Biochemist: The target is a core-binding (CB) domain-containing protein from Sulfurimonas. Its largely helical site mixes carboxylates with aromatic and aliphatic side chains, so a nanobody must cover greasy surface without stranding charges.

The target sequence is: MKINDKQNELRIWIDKIGLKQKHFAELYAMDLYHDPSEDDIRIFYEKFKGHMKRNTTKIAVIERYLNFLFTLDEFKDAGYVKPKFYFNNKLSKSFIQKMSDITQDN

The starting nanobody, numbered sequentially along the chain, is: QVQLVESGGGLVQPGGRLRLSCAASGFIYSEGSAQWYRQSPGTERELVAAIRRLDNRTDYGDSVKGRFTISRDNAKTTVYLEMNSLKPEDTATYYCSAWKDLTKYWGRGTQVTVSS

Modelled complex:
């Protein structure tokens, strides 16, 4: 699995649930810390941008972001379900899109 | 309209127990960790317990560790604080808090009084 494919998967998911990447990163930082300062959140957003840009980012880092995304109310309220049968813990893009389309038509 | 409403406070004897609830209305519950704080008159508000949404990891203030348990329901609409072995020094107004769209929201508080 190439890191670029994983980074793109995360970008697609963030967009699909109606968030900006900055907003997603800030939500992640708020969960990572119990009582974060504005500076803590801002510094983390710079770190997140680096993770999404660099080819050297480890896949596990992006997988932690995806797992957090699947816990968000925006994800669940849109009717998506966490991928259950992922090849190496992943599902195909077309399967996830089909589930999304089903819940949007309601 | 984001509202957090605490309930479950009251008067209890030392050694007693109470369960506090914090129900959320008007927003998707918890876009980050949820917390309980407490404040006695003349003191700063202090963190009592926190729970992370990603992995339900919990953290506690030293004075309540082992006696209090934070949890939330599966729908993430309500956060709880189970308080056991209550002491007079636990007397305070208890507040829940949560984040929504990078804004921290607070409940109005519920009074807990531990007295013989």
């Amino acid at each position: 699995m190439k890191i670029n494919d994983k980074q793109n998967e995360l970008r697609i998911w963030i967009d699909k649930i109606g968030l900006k990447q900055k907003h997603f990163a800030e939500l992640y930082a708020m969960d990572l810390y119990h009582d974060p300062s504005e500076d803590d959140i801002r510094i983390f957003y710079e770190k997140f941008k680096g993770h999404m840009k660099r080819n050297t980012t480890k896949i596990a880092v992006i997988e932690r972001y995806l797992n957090f995304l699947f816990t968000l109310d925006e994800f669940k309220d849109a009717g998506y379900v966490k991928p259950k049968f992922y090849f190496n813990n992943k599902l195909s893009k077309s399967f996830i899109q089909k589930m999304s389309d089903i819940t949007q038509d309601n | 309209q984001v509202q957090l409403v605490e309930s479950g406070g009251g008067l209890v004897q030392p050694g007693g127990r109470l369960r506090l609830s914090c129900a959320a209305s008007g927003f998707i519950y918890s876009e980050g960790s949820a917390q309980w704080y407490r404040q006695s008159p003349g003191t700063e508000r202090e963190l009592v317990a926190a729970i992370r949404r990603l992995d339900n990891r919990t953290d506690y203030g030293d004075s309540v560790k082992g006696r209090f348990t934070i949890s939330r329901d599966n729908a993430k609409t309500t956060v709880y604080l189970e308080m056991n072995s209550l002491k007079p020094e636990d007397t305070a107004t208890y507040y829940c808090s949560a984040w929504k769209d990078l804004t921290k929201y607070w409940g109005r508080g519920t009074q807990v009084t531990v007295s013989s």

Structural biologist: All the structures and outcomes here are computed predictions, not measurements. Each step is judged against the reference, the best design so far.

Biochemist: The starting nanobody has no reliable pose, so its K104, in CDR3, has no known partner. Which binds more tightly, K104N or the reference?

Structural biologist: The reference, by prediction. The lysine's charge is gone and the pose stays uncertain, so no contact explains the loss.

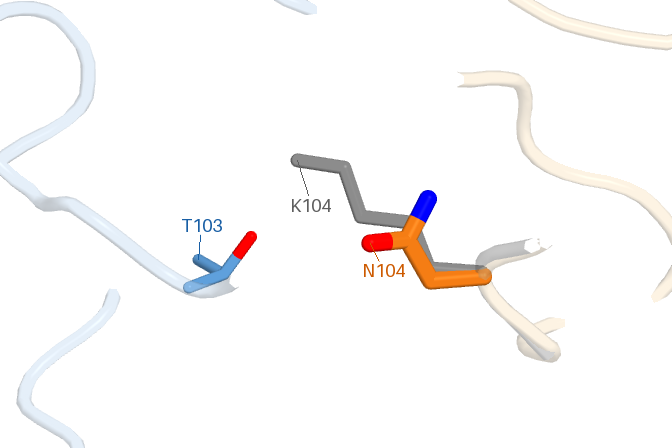
Binder K104N near target T103, with the old binder overlaid on the new pose; old side chains are gray, new ones orange and target residues blue. Dashes in these pictures mark polar contacts in a single prediction; the discussion ignores those that don't recur across predictions.

Biochemist: L54 in CDR2 has no assignable contacts either. Would I regret ordering L54R?

Structural biologist: Probably; predicted binding gets worse. The position may prefer a hydrophobic side chain to a charged one, but there is no trustworthy pose to check.

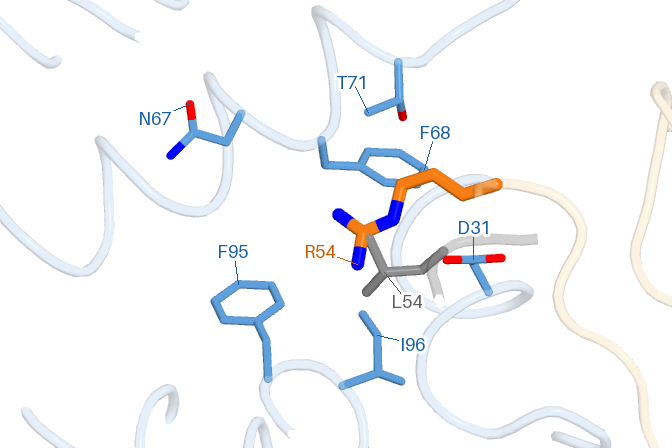
Binder L54R with target D31, N67, F68 and T71.

Biochemist: If I introduce L102R, at an equally unplaced CDR3 leucine, does binding go down?

Structural biologist: No, it holds steady in the prediction. The arginine lies against target E26 and M30 and forms salt bridges with E26 and E38. Their benefit may be offset by the cost of shedding water. The leucine stays.

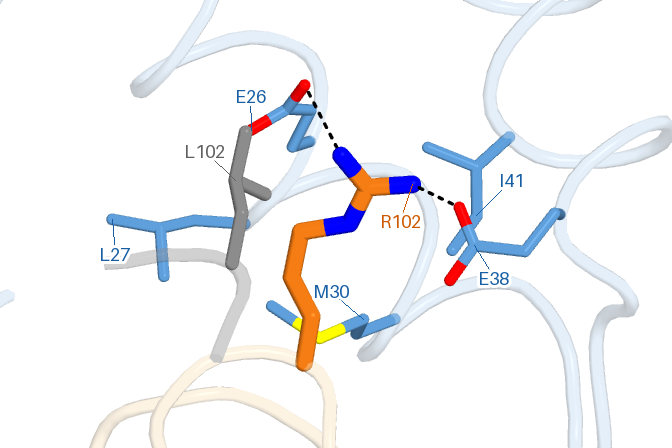
Binder L102R with target E26, L27, M30, E38 and I41.

Biochemist: G32S/D101G changes CDR1 and CDR3, at residues without defined partners. Is it predicted to strengthen or weaken binding?

Structural biologist: To weaken it. Trading glycines could alter the flexibility of both loops, but the pose is unresolved and neither mutation can be blamed alone.

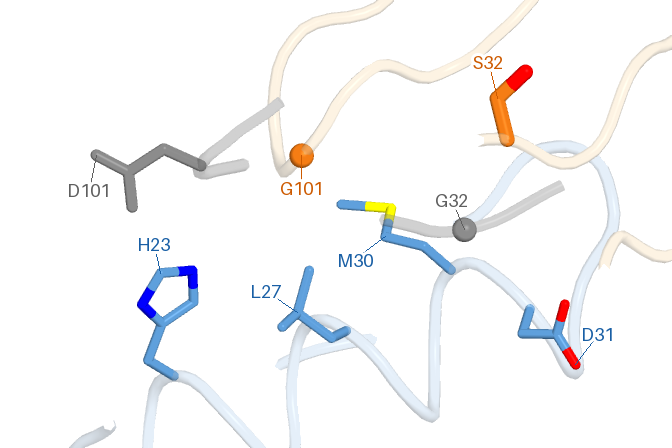
Binder G32S/D101G with target H23, L27, M30 and D31.

Biochemist: How would S30D, at a CDR1 serine with no known contact, change engagement?

Structural biologist: It weakens predicted engagement. Extra negative charge may be unwelcome near an acidic site, though no dependable pose confirms that.

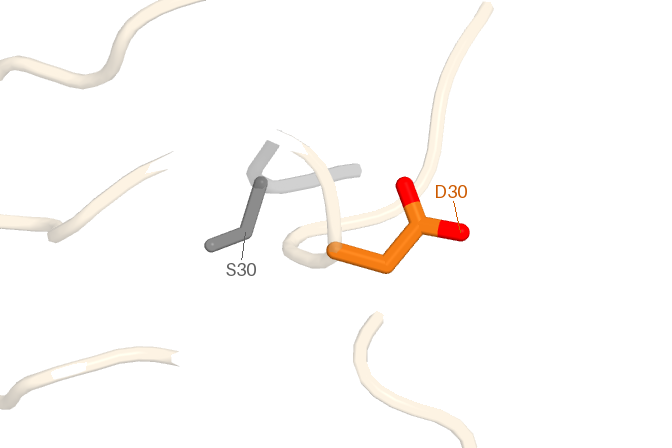
Binder S30D, with the old binder overlaid on the new pose and no target residue close enough to draw.

Biochemist: Its neighbour Y29 is also unplaced. With Y29F, would the complex be more or less stable?

Structural biologist: About equally stable, as modelled. The phenylalanine makes no lasting target contact, so this says little about the missing hydroxyl. We keep tyrosine.

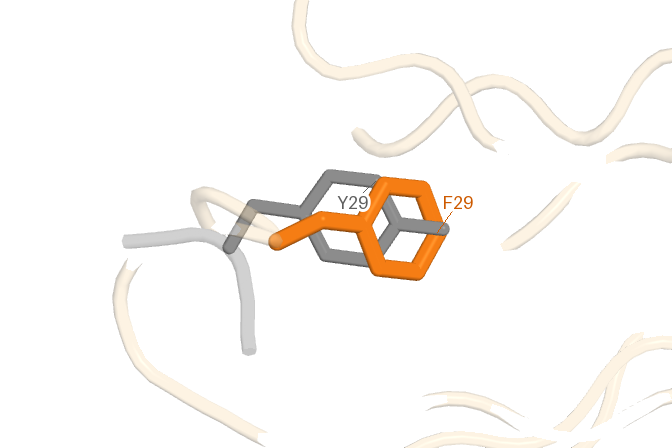
Binder Y29F, with the old binder overlaid on the new pose and no target residue within drawing range.

Biochemist: R52 in CDR2 has no established partner. Between R52F and the reference, which binds more tightly?

Structural biologist: Neither; the predictions look equivalent. Swapping a cation for an aromatic ring leaves the docking uncertain, and the reference stands.

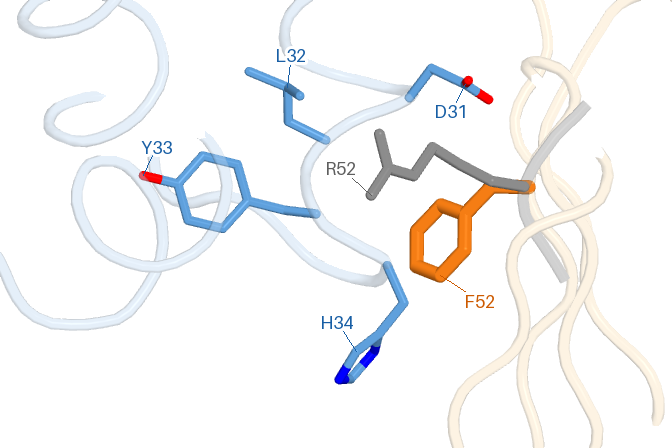
Binder R52F near target D31, L32, Y33 and H34, with the old binder overlaid on the new pose.

Biochemist: I28L/R53H changes CDR1 and CDR2, again where contacts are undefined. Is that an order I'd regret?

Structural biologist: Probably; modelled binding is worse. One mutation moves a branch point and the other shortens a side chain and largely removes its charge. Without a firm pose, I can't separate them.

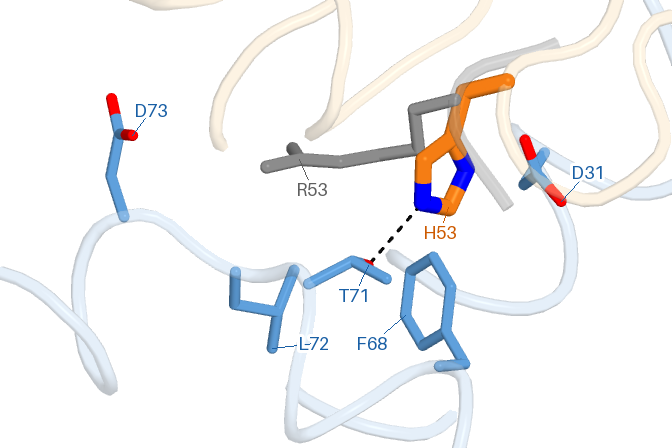
Binder R53H with target D31, F68, T71, L72 and D73.

Biochemist: So if I replace both unplaced CDR2 arginines, with R52N/R53Q, does binding go down?

Structural biologist: Yes, it is predicted to drop. Losing both positive charges might reduce attraction to the target's carboxylates, but the pose remains unclear and either mutation could be responsible.

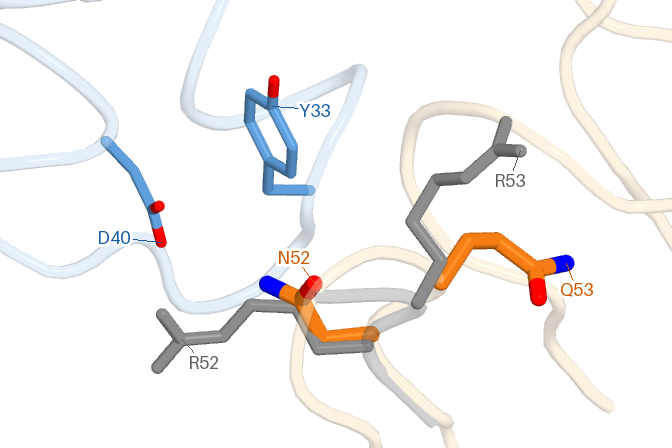
Binder R52N/R53Q near target Y33 and D40, with the old binder overlaid on the new pose.

Biochemist: E31 in the binder's CDR1 has no defined contact. Should E31I strengthen or weaken binding?

Structural biologist: It is predicted to strengthen it greatly, and becomes the reference. The isoleucine has no persistent target contact, yet other binder residues now have identifiable partners. Removing a carboxylate may ease repulsion or reshape the loop; direct contacts don't explain the gain.

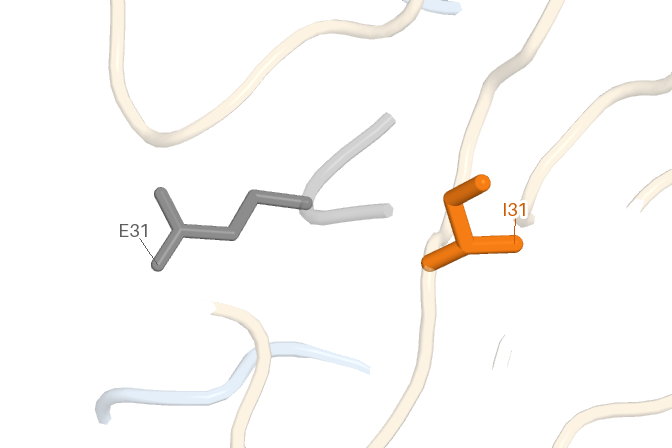
Binder E31I, with the old binder overlaid on the new pose and no target residue near enough to show.

Biochemist: Binder Y29 now rests on target D73, K76 and D77, hydrogen-bonding to D77. What does Y29L do to engagement?

Structural biologist: It weakens it sharply in the model. Leucine still touches D73 and K76 but loses D77. Binder R53 also leaves target F68, and a new salt bridge from binder K100 to target D73 doesn't compensate. Tyrosine's reach and hydroxyl probably matter in this pose, which the Y29F step, made before the pose settled, couldn't test.

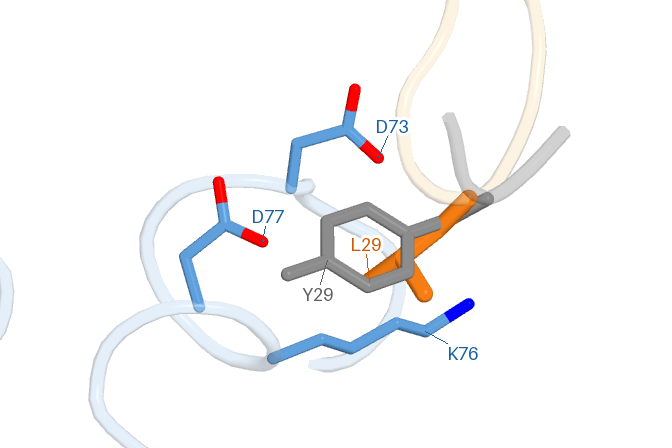
Binder Y29L with target D73, K76 and D77.

Biochemist: Binder R57, in CDR2, has no regular contact, while D101 hydrogen-bonds to target H23 and sits near the like-charged E74. Is the complex more or less stable with R57Y/D101S?

Structural biologist: Less stable, by prediction. The tyrosine finds no steady partner, and the serine only grazes target H23, L27 and E74. Target R64 gains a salt bridge with binder D55 but also comes close to the like-charged binder R52. Losing the H23 bond may outweigh relief from E74, although neither mutation is isolated.

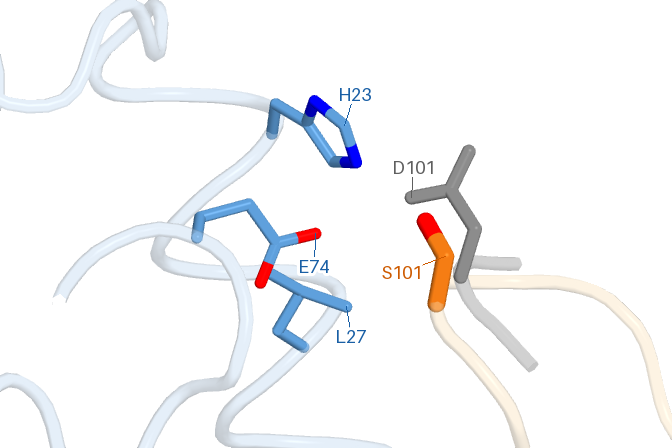
Binder D101S with target H23, L27 and E74.

Biochemist: Binder S33, in CDR1, just brushes target M30, D31 and H34. Which is the tighter binder, S33E or the reference?

Structural biologist: The reference, by a wide predicted margin. Glutamate packs against and hydrogen-bonds to target H34, but approaches the negative D35. Binder A50, R52 and D59 lose their H34 contacts, despite new interactions from binder L47, W99 and K100. A larger, charged side chain seems to disrupt the fit around that histidine.

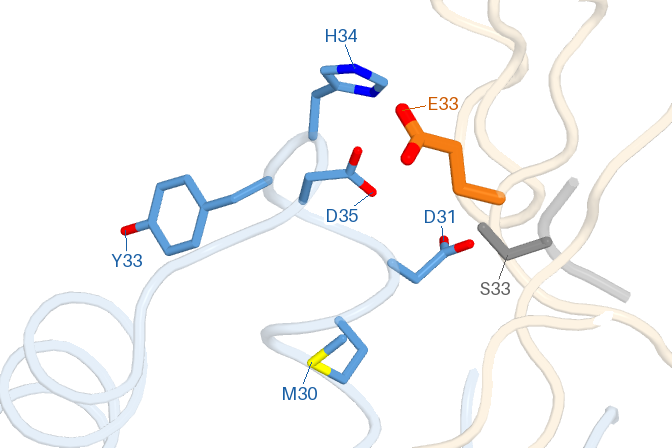
Binder S33E with target M30, D31, Y33, H34 and D35.

Biochemist: Binder R53 packs against target F68 and T71, hydrogen-bonds to the T71 backbone and forms a salt bridge with D73. Its own backbone bonds to target D31. Would I regret R53I?

Structural biologist: Probably; predicted binding is far worse. Isoleucine keeps the backbone bond and packs against D31, F68 and T71, but loses the T71 hydrogen bond and the salt bridge, even as binder K100 pairs with D73. Packing alone appears insufficient without a polar tip.

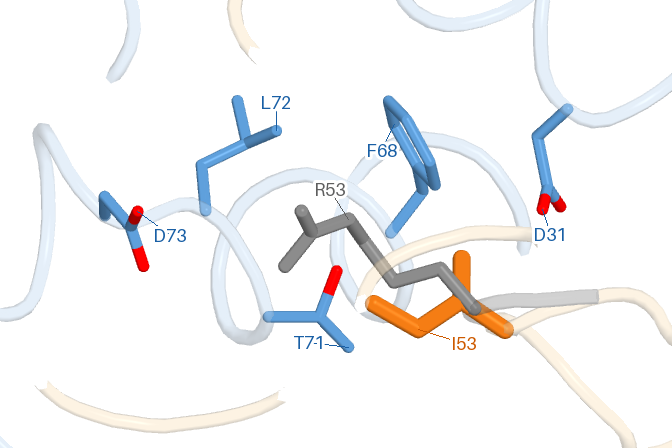
Binder R53I with target D31, F68, T71, L72 and D73.

Biochemist: Binder R52 lies against target D31 and H34. If I introduce R52M, does binding fall?

Structural biologist: Yes, the model says it does. Methionine touches target L32 instead. In this pose, arginine's longer, positive side chain probably suits the aspartate and histidine better.

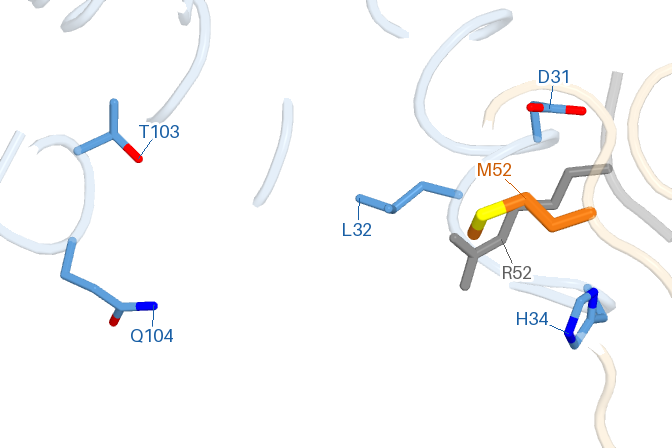
Binder R52M with target D31, L32 and H34.

Biochemist: Binder I28 has no steady contact, and R53 still engages target D31, F68, T71 and D73. Is I28T/R53Q predicted to strengthen or weaken binding?

Structural biologist: To strengthen it, so both mutations enter the reference. The threonine has no steady contact either. Glutamine keeps the packing and both backbone-mediated bonds and adds another hydrogen bond to T71, though the D73 salt bridge goes and binder R52 slips off target H34. A neutral amide may serve T71 well, but I28T could contribute, and R53Q fared worse alongside R52N in the starting design.

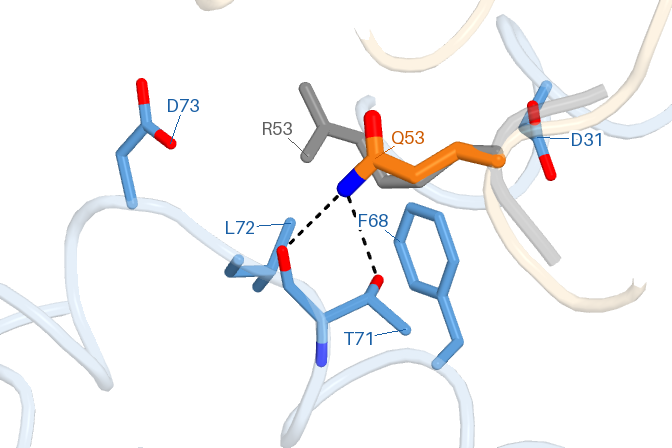
Binder R53Q with target D31, F68, T71, L72 and D73.

Biochemist: Binder R57 still has no consistent partner. How would R57S change engagement?

Structural biologist: It strengthens predicted engagement greatly and becomes the reference. Serine makes no lasting contact itself, but binder R52 regains target H34 and hydrogen-bonds to the target D31 backbone. A small neighbour may let R52 settle, which could be why bulky tyrosine brought no evident benefit in R57Y/D101S.

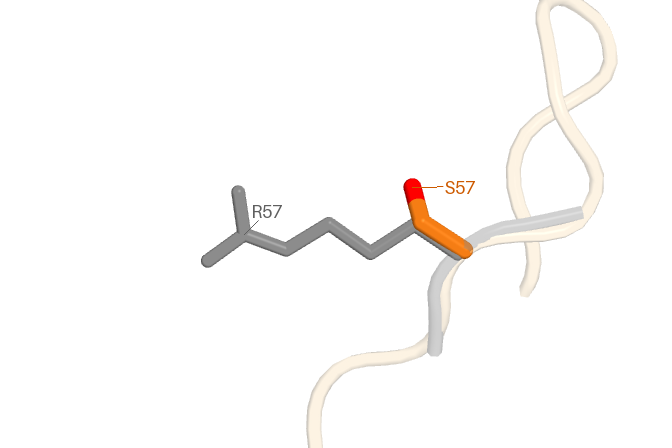
Binder R57S, with no target residue close enough to draw.

Biochemist: Binder L54 nestles against target Y28, R64, N67 and F68, with its backbone bonded to D31. Would L54H make the complex more or less stable?

Structural biologist: Less stable, as computed. Histidine hydrogen-bonds to D31 and touches F68 but gives up Y28, R64 and N67. Together with L54R, that suggests this patch prefers a nonpolar side chain.

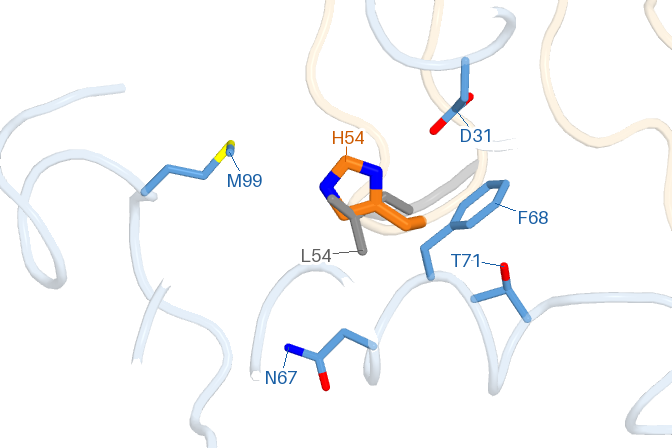
Binder L54H near target D31, N67, F68 and T71, with the old binder overlaid on the new pose.

Biochemist: Which design comes out best overall?

Structural biologist: The one carrying I28T/E31I/R53Q/R57S. It is predicted to bind far better than the start, with a confidently modelled interface.

Its sequence is: QVQLVESGGGLVQPGGRLRLSCAASGFTYSIGSAQWYRQSPGTERELVAAIRQLDNSTDYGDSVKGRFTISRDNAKTTVYLEMNSLKPEDTATYYCSAWKDLTKYWGRGTQVTVSS

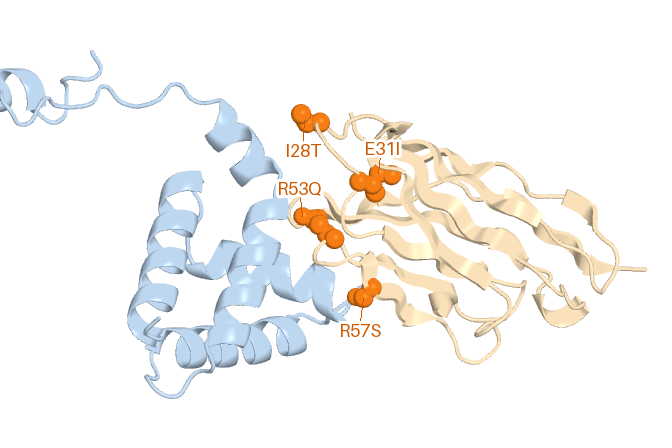
The final complex, with the target pale blue, the binder pale orange and side chains that differ from the start as orange spheres.

Biochemist: So what does this target want from a binder?

Structural biologist: The predictions favor a CDR2 built around target D31, which takes hydrogen bonds from binder R52 and the backbones of Q53 and L54. They favor arginine at 52, a hydrogen-bonding side chain at 53 for target T71, and leucine at 54 against target Y28 and F68. In CDR1, they favor tyrosine at 29 to reach target D77 and a small serine at 33, leaving target H34 to binder A50, R52 and D59.

In CDR3, binder W99 and L102 cover target M30, D101 bonds to target H23, and K104 pairs with target D35, although those roles are less directly tested. Away from direct contact, the models favor isoleucine over glutamate at binder 31 and serine over arginine at 57. They disfavor added acids at binder 30 or 33, a purely nonpolar side chain at 53, and polar replacements for the leucine at 54.